Interviewer: The site on this peptidyl-prolyl cis-trans isomerase mixes aromatic and aliphatic side chains with charged groups and loop backbone. A nanobody has to cover the oily surfaces while compensating any polar group it takes away from water.

The target sequence is: MAEVGGPPPVSGDTVTTESGLQYIVVASGDGAAPEQGQVVSVHYTGWFTDGRKFDSSVDRGEPIRFPLGTGRVIPGWDEGVALMKVGDKRRFIIPPALAYGERGHPAGIPPNSTLTFDVELVDVE

The starting nanobody is: EVQLVESGGGLVQAGGSLRLSCVASGIDITYDLLAWYRQPPGNERDWVATIGLLLILYADSVKGRFTVSRDNAKNTLYLQMNSLEPEDTATYYCWDGDVDIWGQGTLVTVSS

Co-folded model of the target and the binder:
């Protein structure tokens, strides 16, 4: 049974970018801003709109790493993380167009999935 | 030439454990959506688990018993199967959902 508790409440204004990505600034850091192509280290927790958590790097104790802005993650992540600096924590609400689309994915991702992520930028290489 | 090759299947008693491996060659799977499926005898292929860079999903029937993982240095996907039940008997396949490539499968038989 998936744990249903939803993301913890956060306060702050929701910002909507031109692409439709939404985010809330949860905490601001004072570290480096990443540049296109740099490898970033990110902690995240992700939920579906019904409040079920689908994954968390925090639960595993190890951040994920990827080259930013190169299409290695869903478009909402490439856009969203590019707006952060080390130490930032943001809540992203990612519409299907910036995630897995109207069709979802046969590997268990439903159609029209809006994905909510709490994201912390931990490091830039 | 792109290939996925599963291994680690076999015969195991109910309650036992197995670890399946899926080694990729000809592609780097680090950033791909990867999945395990299984096909029980005489039945259709069913989704089991998915691992991508930013998500891990499980079918309800395997949650808490199976763990999907990967080792990017070895270009390998794993499925740790614990507390096996006879209904887990199936041929297990790995799938790279980004390039739509399947392995040939590895048979798991769970005896009661």
């Amino acid at each position: 049974m998936a744990e249903v508790g939803g993301p913890p409440p956060v306060s702050g204004d929701t910002v909507t970018t031109e692409s439709g990505l939404q985010y809330i600034v949860v905490a601001s850091g004072d570290g480096a801003a990443p540049e296109q192509g740099q490898v970033v280290s990110v902690h995240y927790t992700g939920w579906f709109t019904d409040g079920r958590k689908f994954d968390s790097s925090v639960d595993r104790g190890e951040p994920i790493r990827f080259p930013l802005g190169t299409g290695r993650v869903i478009p909402g992540w490439d856009e969203g993380v590019a707006l952060m600096k080390v130490g930032d924590k943001r809540r992203f609400i990612i519409p299907p167009a910036l995630a897995y689309g109207e069709r979802g994915h046969p590997a268990g991702i439903p159609p029209n999935s809006t994905l909510t992520f709490d994201v912390e930028l931990v490091d830039v290489e | 030439e792109v290939q996925l090759v599963e291994s680690g299947g076999g015969l195991v008693q109910a309650g036992g454990s197995l670890r399946l491996s899926c080694v990729a060659s000809g592609i780097d799977i680090t950033y791909d959506l990867l999945a395990w499926y299984r096909q029980p005898p005489g039945n259709e292929r069913d989704w089991v688990a998915t691992i991508g860079l930013l998500l891990i999903l499980y079918a309800d029937s395997v949650k808490g018993r199976f763990t999907v993982s990967r080792d990017n240095a070895k270009n390998t996907l794993y499925l740790q199967m614990n507390s096996l039940e006879p209904e887990d008997t199936a041929t297990y396949y790995c799938w790279d959902g980004d390039v739509d490539i399947w392995g040939q499968g590895t048979l798991v038989t769970v005896s009661s």

With each chain numbered sequentially, rather than by an antibody scheme, how do they meet?

Designer: All the structures and outcomes here are predictions, and none rests on a binding measurement. The binder's CDR2 lays Leu53, Leu54, Leu55 and Leu57 against hydrophobic surfaces, while Ile56 makes a backbone hydrogen bond to target Asp55. Binder Leu33, Tyr37, Trp47, Thr50 and Trp95 surround the target loop from His105 to Gly108.

Interviewer: What does A35F/L57K do?

Designer: It gives a much poorer predicted binder. Originally, CDR1's Ala35 grazes target Ala107, and binder Leu57 rests against target Phe48, Phe54 and Gly108. The mutant has no reliably modelled pose. Crowding at 35 or charge at 57 could be responsible.

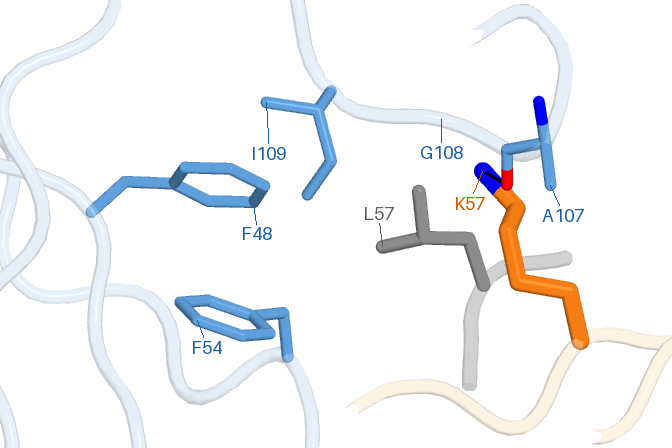
L57K beside target Phe48, Phe54 and Gly108, with the old side chain gray, the new one orange and target residues blue. Here and below, any dashes link polar atoms that lie close in one sampled model; some don't hold up in repeat predictions, and the text doesn't count them.

Interviewer: And L53E/L57I?

Designer: This is also a far poorer predicted binder than the start, with no dependable placement. Binder Leu53 lies against target Ile64, Phe66 and Val73, where burying a carboxylate would probably be costly, although the altered branching at 57 may contribute.

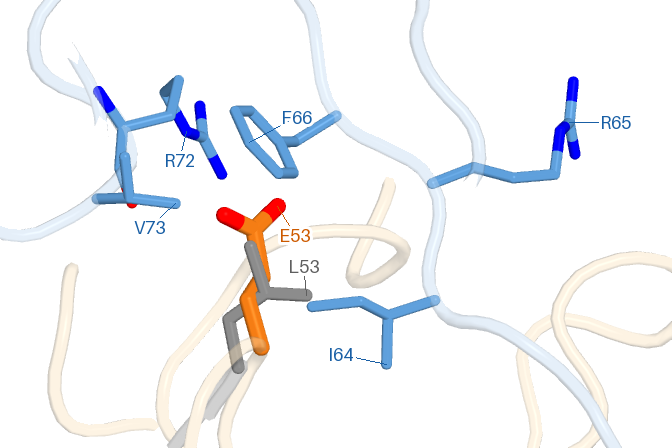
L53E near target Ile64, Phe66 and Val73.

Interviewer: What about L33F, in CDR1?

Designer: The mutant is a poorer predicted binder. Leucine touches target His105, while phenylalanine also reaches Tyr100 and Ala107. The added contacts don't explain the decline, but they show that touching more of the target need not help.

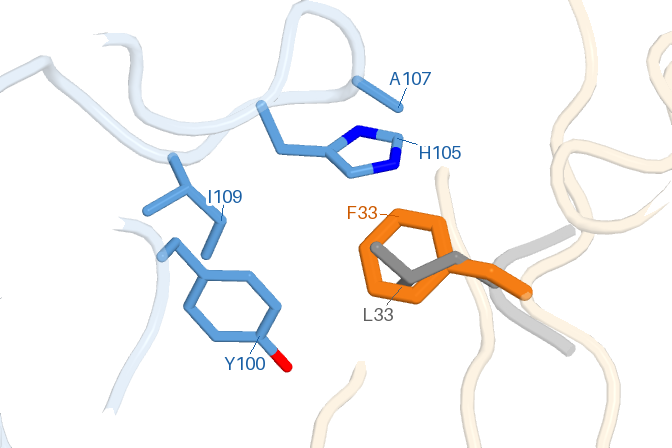
L33F with target Tyr100, His105 and Ala107.

Interviewer: How does L33Y/I56L compare with the start?

Designer: It is a much poorer predicted binder. Binder Tyr33 gains a hydrogen bond to target Tyr100, but position 56 loses its backbone bond to target Asp55. Binder Trp47 also leaves target Ala107 and Gly108, and binder Leu54 leaves target Val73, suggesting a wider shift that one new bond cannot repay.

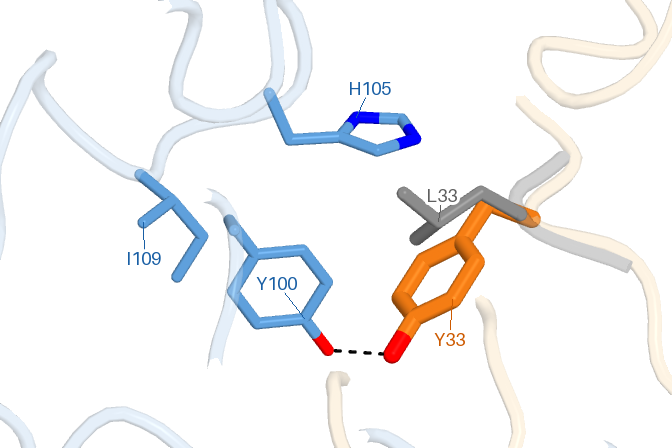
L33Y alongside target Tyr100, His105 and Ile109.

Interviewer: What happens with L54I/L55M, in CDR2?

Designer: That pair makes a better predicted binder and becomes the running best. Binder Ile54 keeps target Ile74, Trp77 and Phe117 but gives up Val73. Binder Met55, like the leucine, meets target Phe54, Tyr100 and Ile109 and bonds through its backbone to Asp55. Different branching or methionine's flexibility may improve the hydrophobic fit, though neither substitution can be credited alone.

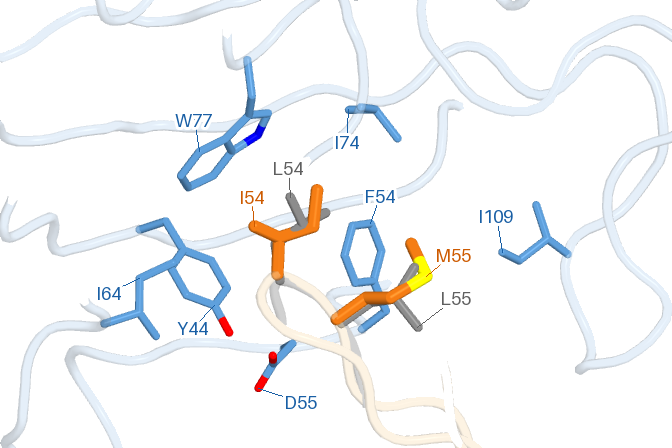
L54I/L55M among target Phe54, Asp55, Ile74, Trp77 and Ile109.

Interviewer: On that background, what about Y31F/L57R?

Designer: The result is a far poorer predicted binder, without a trustworthy pose. CDR1's Tyr31, which sits against target Phe66, Pro67 and Arg72, loses its hydroxyl. Binder Leu57, whose target patch now includes Ile109, becomes charged. The latter is the harsher chemical change, but this pair cannot separate them.

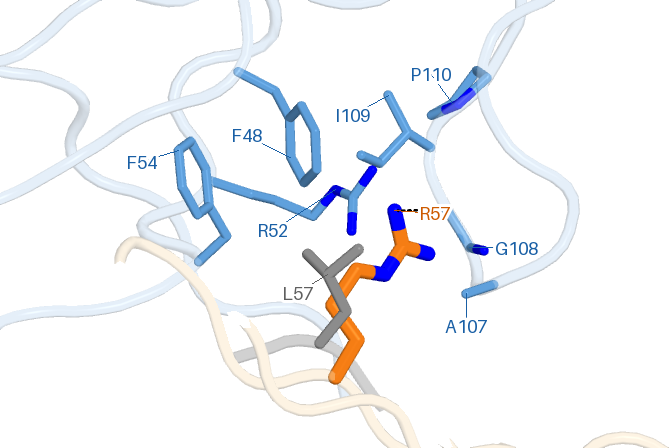
L57R with target Phe48, Arg52, Phe54 and Ile109.

Interviewer: And T50Y?

Designer: It makes a much poorer predicted binder. Thr50, in CDR2, nestles against target Ala107 and hydrogen-bonds to its backbone. The tyrosine mutant cannot be placed with confidence, perhaps because the ring is too large and holds its hydroxyl too far out.

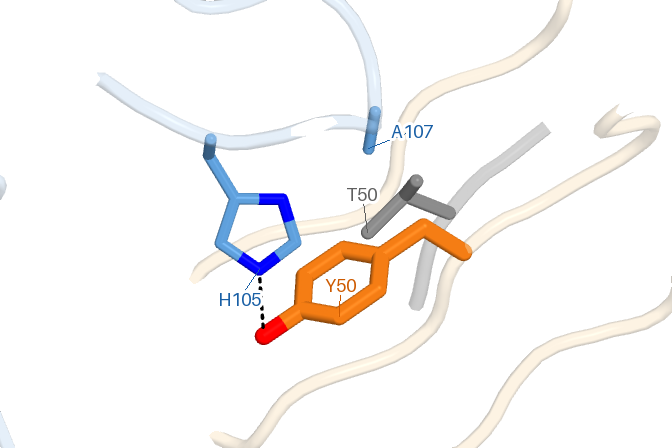
T50Y next to target His105 and Ala107.

Interviewer: How does L57S fare?

Designer: Serine yields a far poorer predicted binder, again with an uncertain pose. Leucine spans target Phe48, Phe54, Gly108 and Ile109, and a short polar side chain would presumably leave much of that surface uncovered.

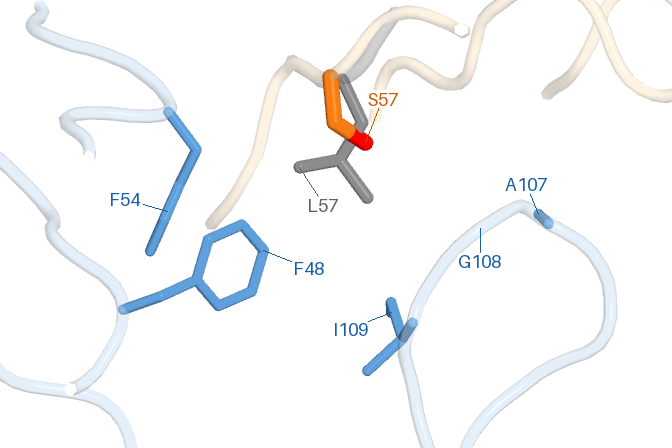
L57S, laid onto the earlier design's pose, near target Phe48, Phe54 and Ile109.

Interviewer: What about L57R by itself?

Designer: It too is a much poorer predicted binder with no reliable placement, so arginine does damage even with binder Tyr31 intact. It is long enough to reach leucine's patch, but its charged tip probably suits that hydrophobic surface badly.

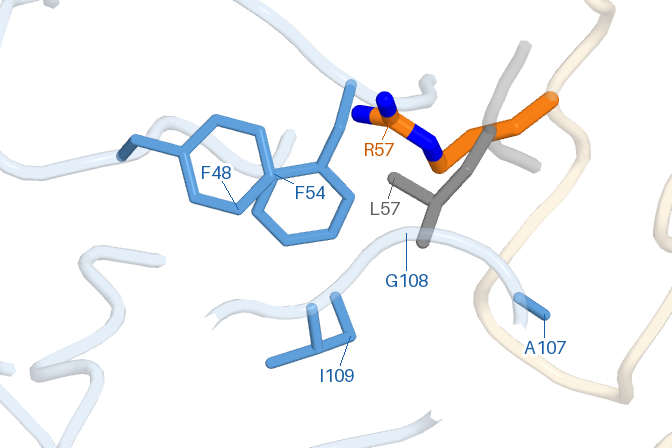
L57R beside target Phe48, Phe54, Gly108 and Ile109.

Interviewer: What comes of L33I/L53E?

Designer: A far poorer predicted binder, whose pose is unresolved. In the running best, binder Leu33 touches target His105 and Ala107, and binder Leu53 covers a hydrophobic patch. Both mutants carrying Glu53 fare badly, which casts suspicion on the charge, although neither isolates it.

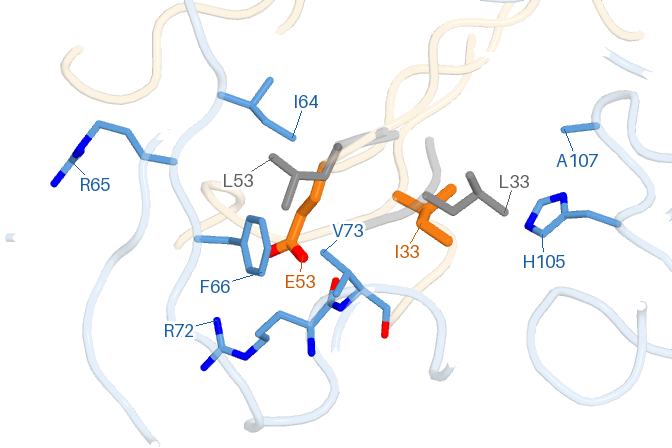
L33I/L53E with target Ile64, Phe66, Val73, His105 and Ala107.

Interviewer: And L57V?

Designer: Valine gives a poorer predicted binder, a milder setback than serine or arginine. It only brushes target Phe54 and Gly108 and loses Phe48 and Ile109. Being nonpolar is apparently not enough without leucine's reach.

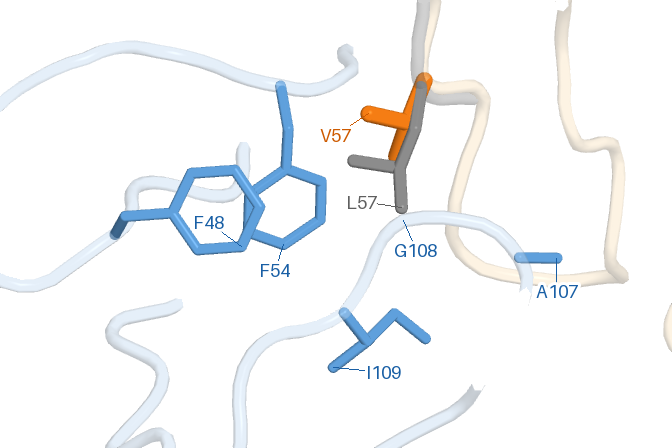
L57V near target Phe48, Phe54, Gly108 and Ile109.

Interviewer: What does I56R do?

Designer: It produces a better predicted binder and joins L54I/L55M in the running best. Binder Arg56 retains the backbone bond and packing with target Asp55 and adds contact with target Arg60. That brings two positive charges close, but the extra packing and the nearby aspartate may offset the repulsion.

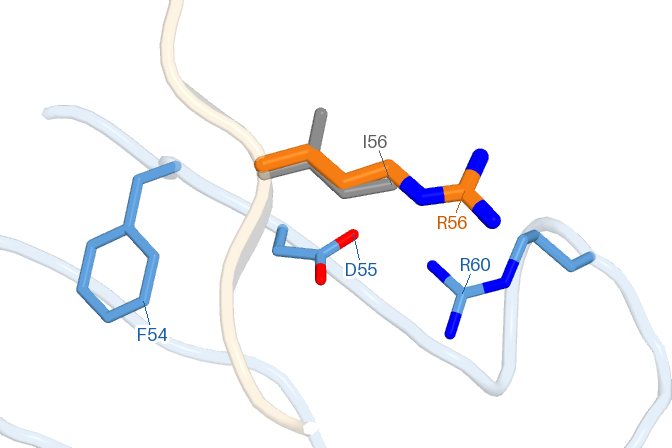
I56R alongside target Phe54, Asp55 and Arg60.

Interviewer: How about T50W?

Designer: This mutant is a much poorer predicted binder. Tryptophan touches target His105 and Ile109 as well as Ala107, yet loses threonine's hydrogen bond to the Ala107 backbone. As with tyrosine, bulk seems no substitute for a small, well-placed hydroxyl.

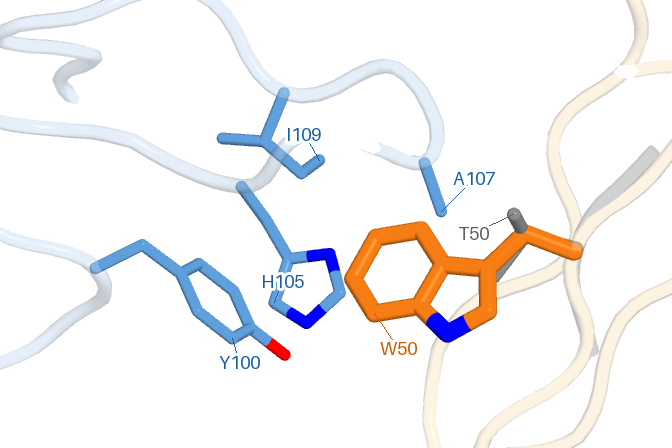
T50W among target Tyr100, His105, Ala107 and Ile109.

Interviewer: And L53V/G97S?

Designer: Together they make a better predicted binder, and both are carried forward. Binder Val53 keeps target Phe66 and Val73 but loses Ile64 and the backbone bond to Tyr44. In CDR3, Ser97 hydrogen-bonds to target His105, where glycine has no lasting contact. Binder Ile54 regains target Val73, while binder Met55 loses its backbone bond to target Asp55. The serine's bond may outweigh the losses, but its share is unknown.

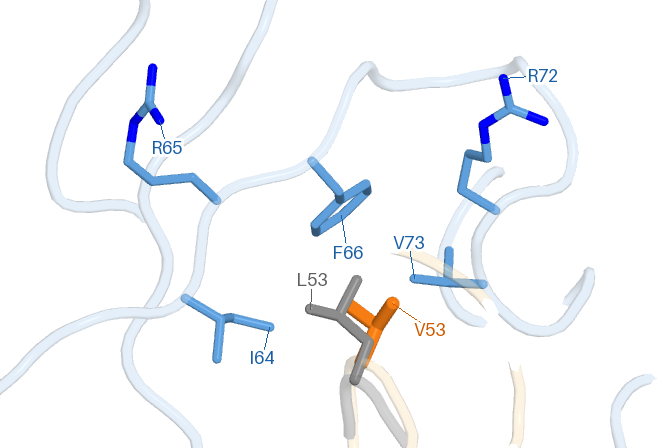
L53V with target Ile64, Phe66 and Val73.

Interviewer: What is the effect of T50D?

Designer: Aspartate leaves a far poorer predicted binder. It still touches target Ala107 but loses the hydrogen bond, plausibly because a carboxylate cannot donate one as threonine can. Elsewhere in CDR2, backbone bonds to target Tyr44 and Asp55 return and binder Ile54 trades target Val73 for Tyr44, while binder Val53 loses target Phe66.

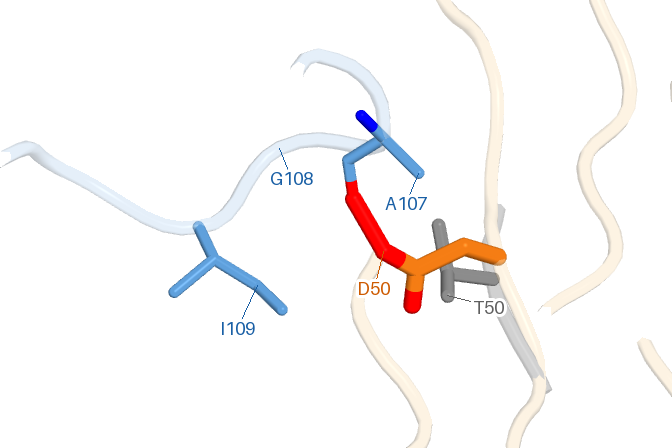
T50D beside target Ala107, Gly108 and Ile109.

Interviewer: How does L33I/R56W turn out?

Designer: It is a much poorer predicted binder, although both positions keep their partners and the like-charge pairing with target Arg60 disappears. The losses lie elsewhere: binder Tyr37's bond to the target Pro106 backbone, binder Ile54's contact with target Phe117, and binder Met55's with target Phe54. Either substitution might be nudging the interface out of alignment.

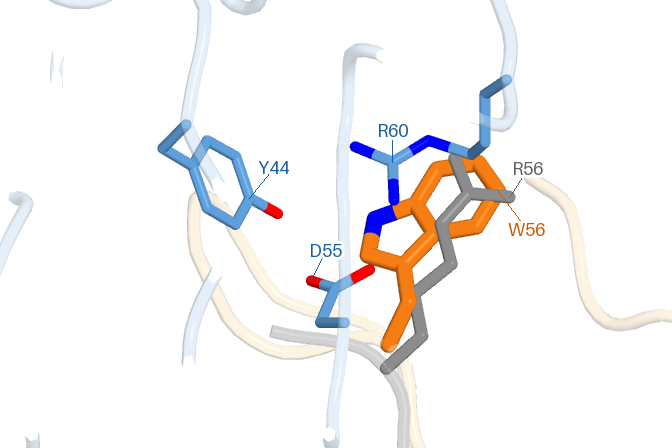
R56W near target Tyr44, Asp55 and Arg60.

Interviewer: What about I54N?

Designer: Asparagine makes it a poorer predicted binder. Isoleucine contacts target Val73, Ile74, Trp77 and Phe117, whereas asparagine meets only Tyr44 and Trp77. An amide probably gains too little in this hydrophobic pocket to pay for leaving water.

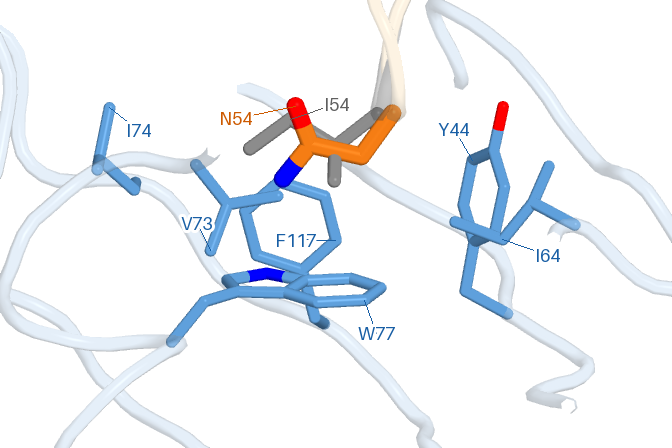
I54N among target Tyr44, Val73, Ile74, Trp77 and Phe117.

Interviewer: And R56K/L57Y?

Designer: That is a far poorer predicted binder. Binder Lys56 keeps target Asp55 but stops packing against Arg60 while staying near its charge. Binder Tyr57 retains leucine's partners and adds hydrogen bonds to the target backbone at Gly108 and Ile109, and binder Trp95 picks up target Ala107. These contacts don't readily explain so large a drop.

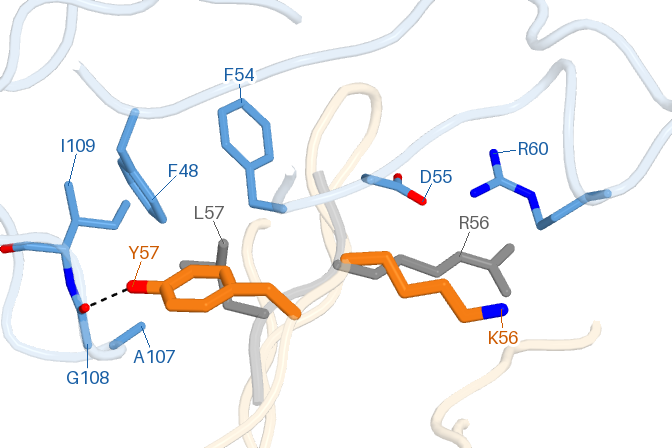
R56K/L57Y with target Phe48, Phe54, Asp55, Arg60, Gly108 and Ile109.

Interviewer: Which design is best overall?

Designer: The one carrying L53V/L54I/L55M/I56R/G97S. It is a much better predicted binder than the start, with a confidently modelled interface.

Its sequence is: EVQLVESGGGLVQAGGSLRLSCVASGIDITYDLLAWYRQPPGNERDWVATIGVIMRLYADSVKGRFTVSRDNAKNTLYLQMNSLEPEDTATYYCWDSDVDIWGQGTLVTVSS

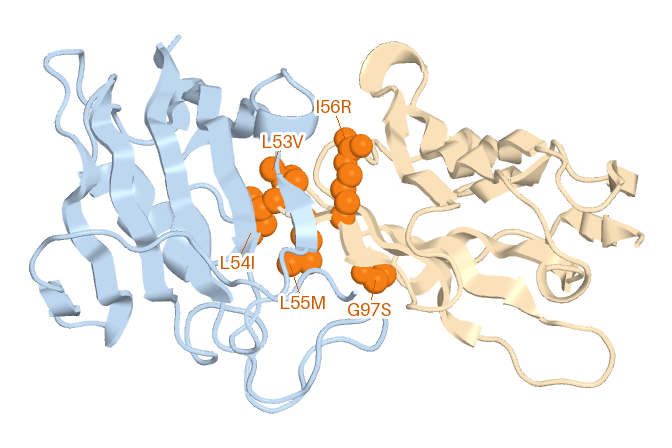
The whole final complex, with the target pale blue, the binder pale orange and side chains that differ from the start as orange spheres.

Interviewer: So what does this target want from a binder?

Designer: The predictions favor a hydrophobic CDR2 with closely fitted shapes: Val53 against target Phe66 and Val73, Ile54 in the pocket around target Trp77, Met55 against target Phe54, Tyr100 and Ile109, and Leu57 reaching target Phe48 and Phe54. Charge is welcome at binder position 56, where arginine lies against target Asp55 and Arg60.

Along the target loop, they favor small hydrogen-bonding side chains: binder Thr50 for the Ala107 backbone and, with less certainty, binder Ser97 for His105. The binder's Tyr37, Trp47 and Trp95 also hold this loop, its Tyr31 covers target Phe66 and Pro67, and its Asp60 forms a salt bridge with target Arg52, though none of these is varied alone.

The predictions argue against aromatic bulk or a carboxylate at binder position 50, aromatic rings at 33, asparagine at 54, shorter or positively charged side chains at 57, and probably glutamate at 53. Throughout, they favor keeping the hydrophobic fit and the Thr50 hydrogen bond over simply adding contacts.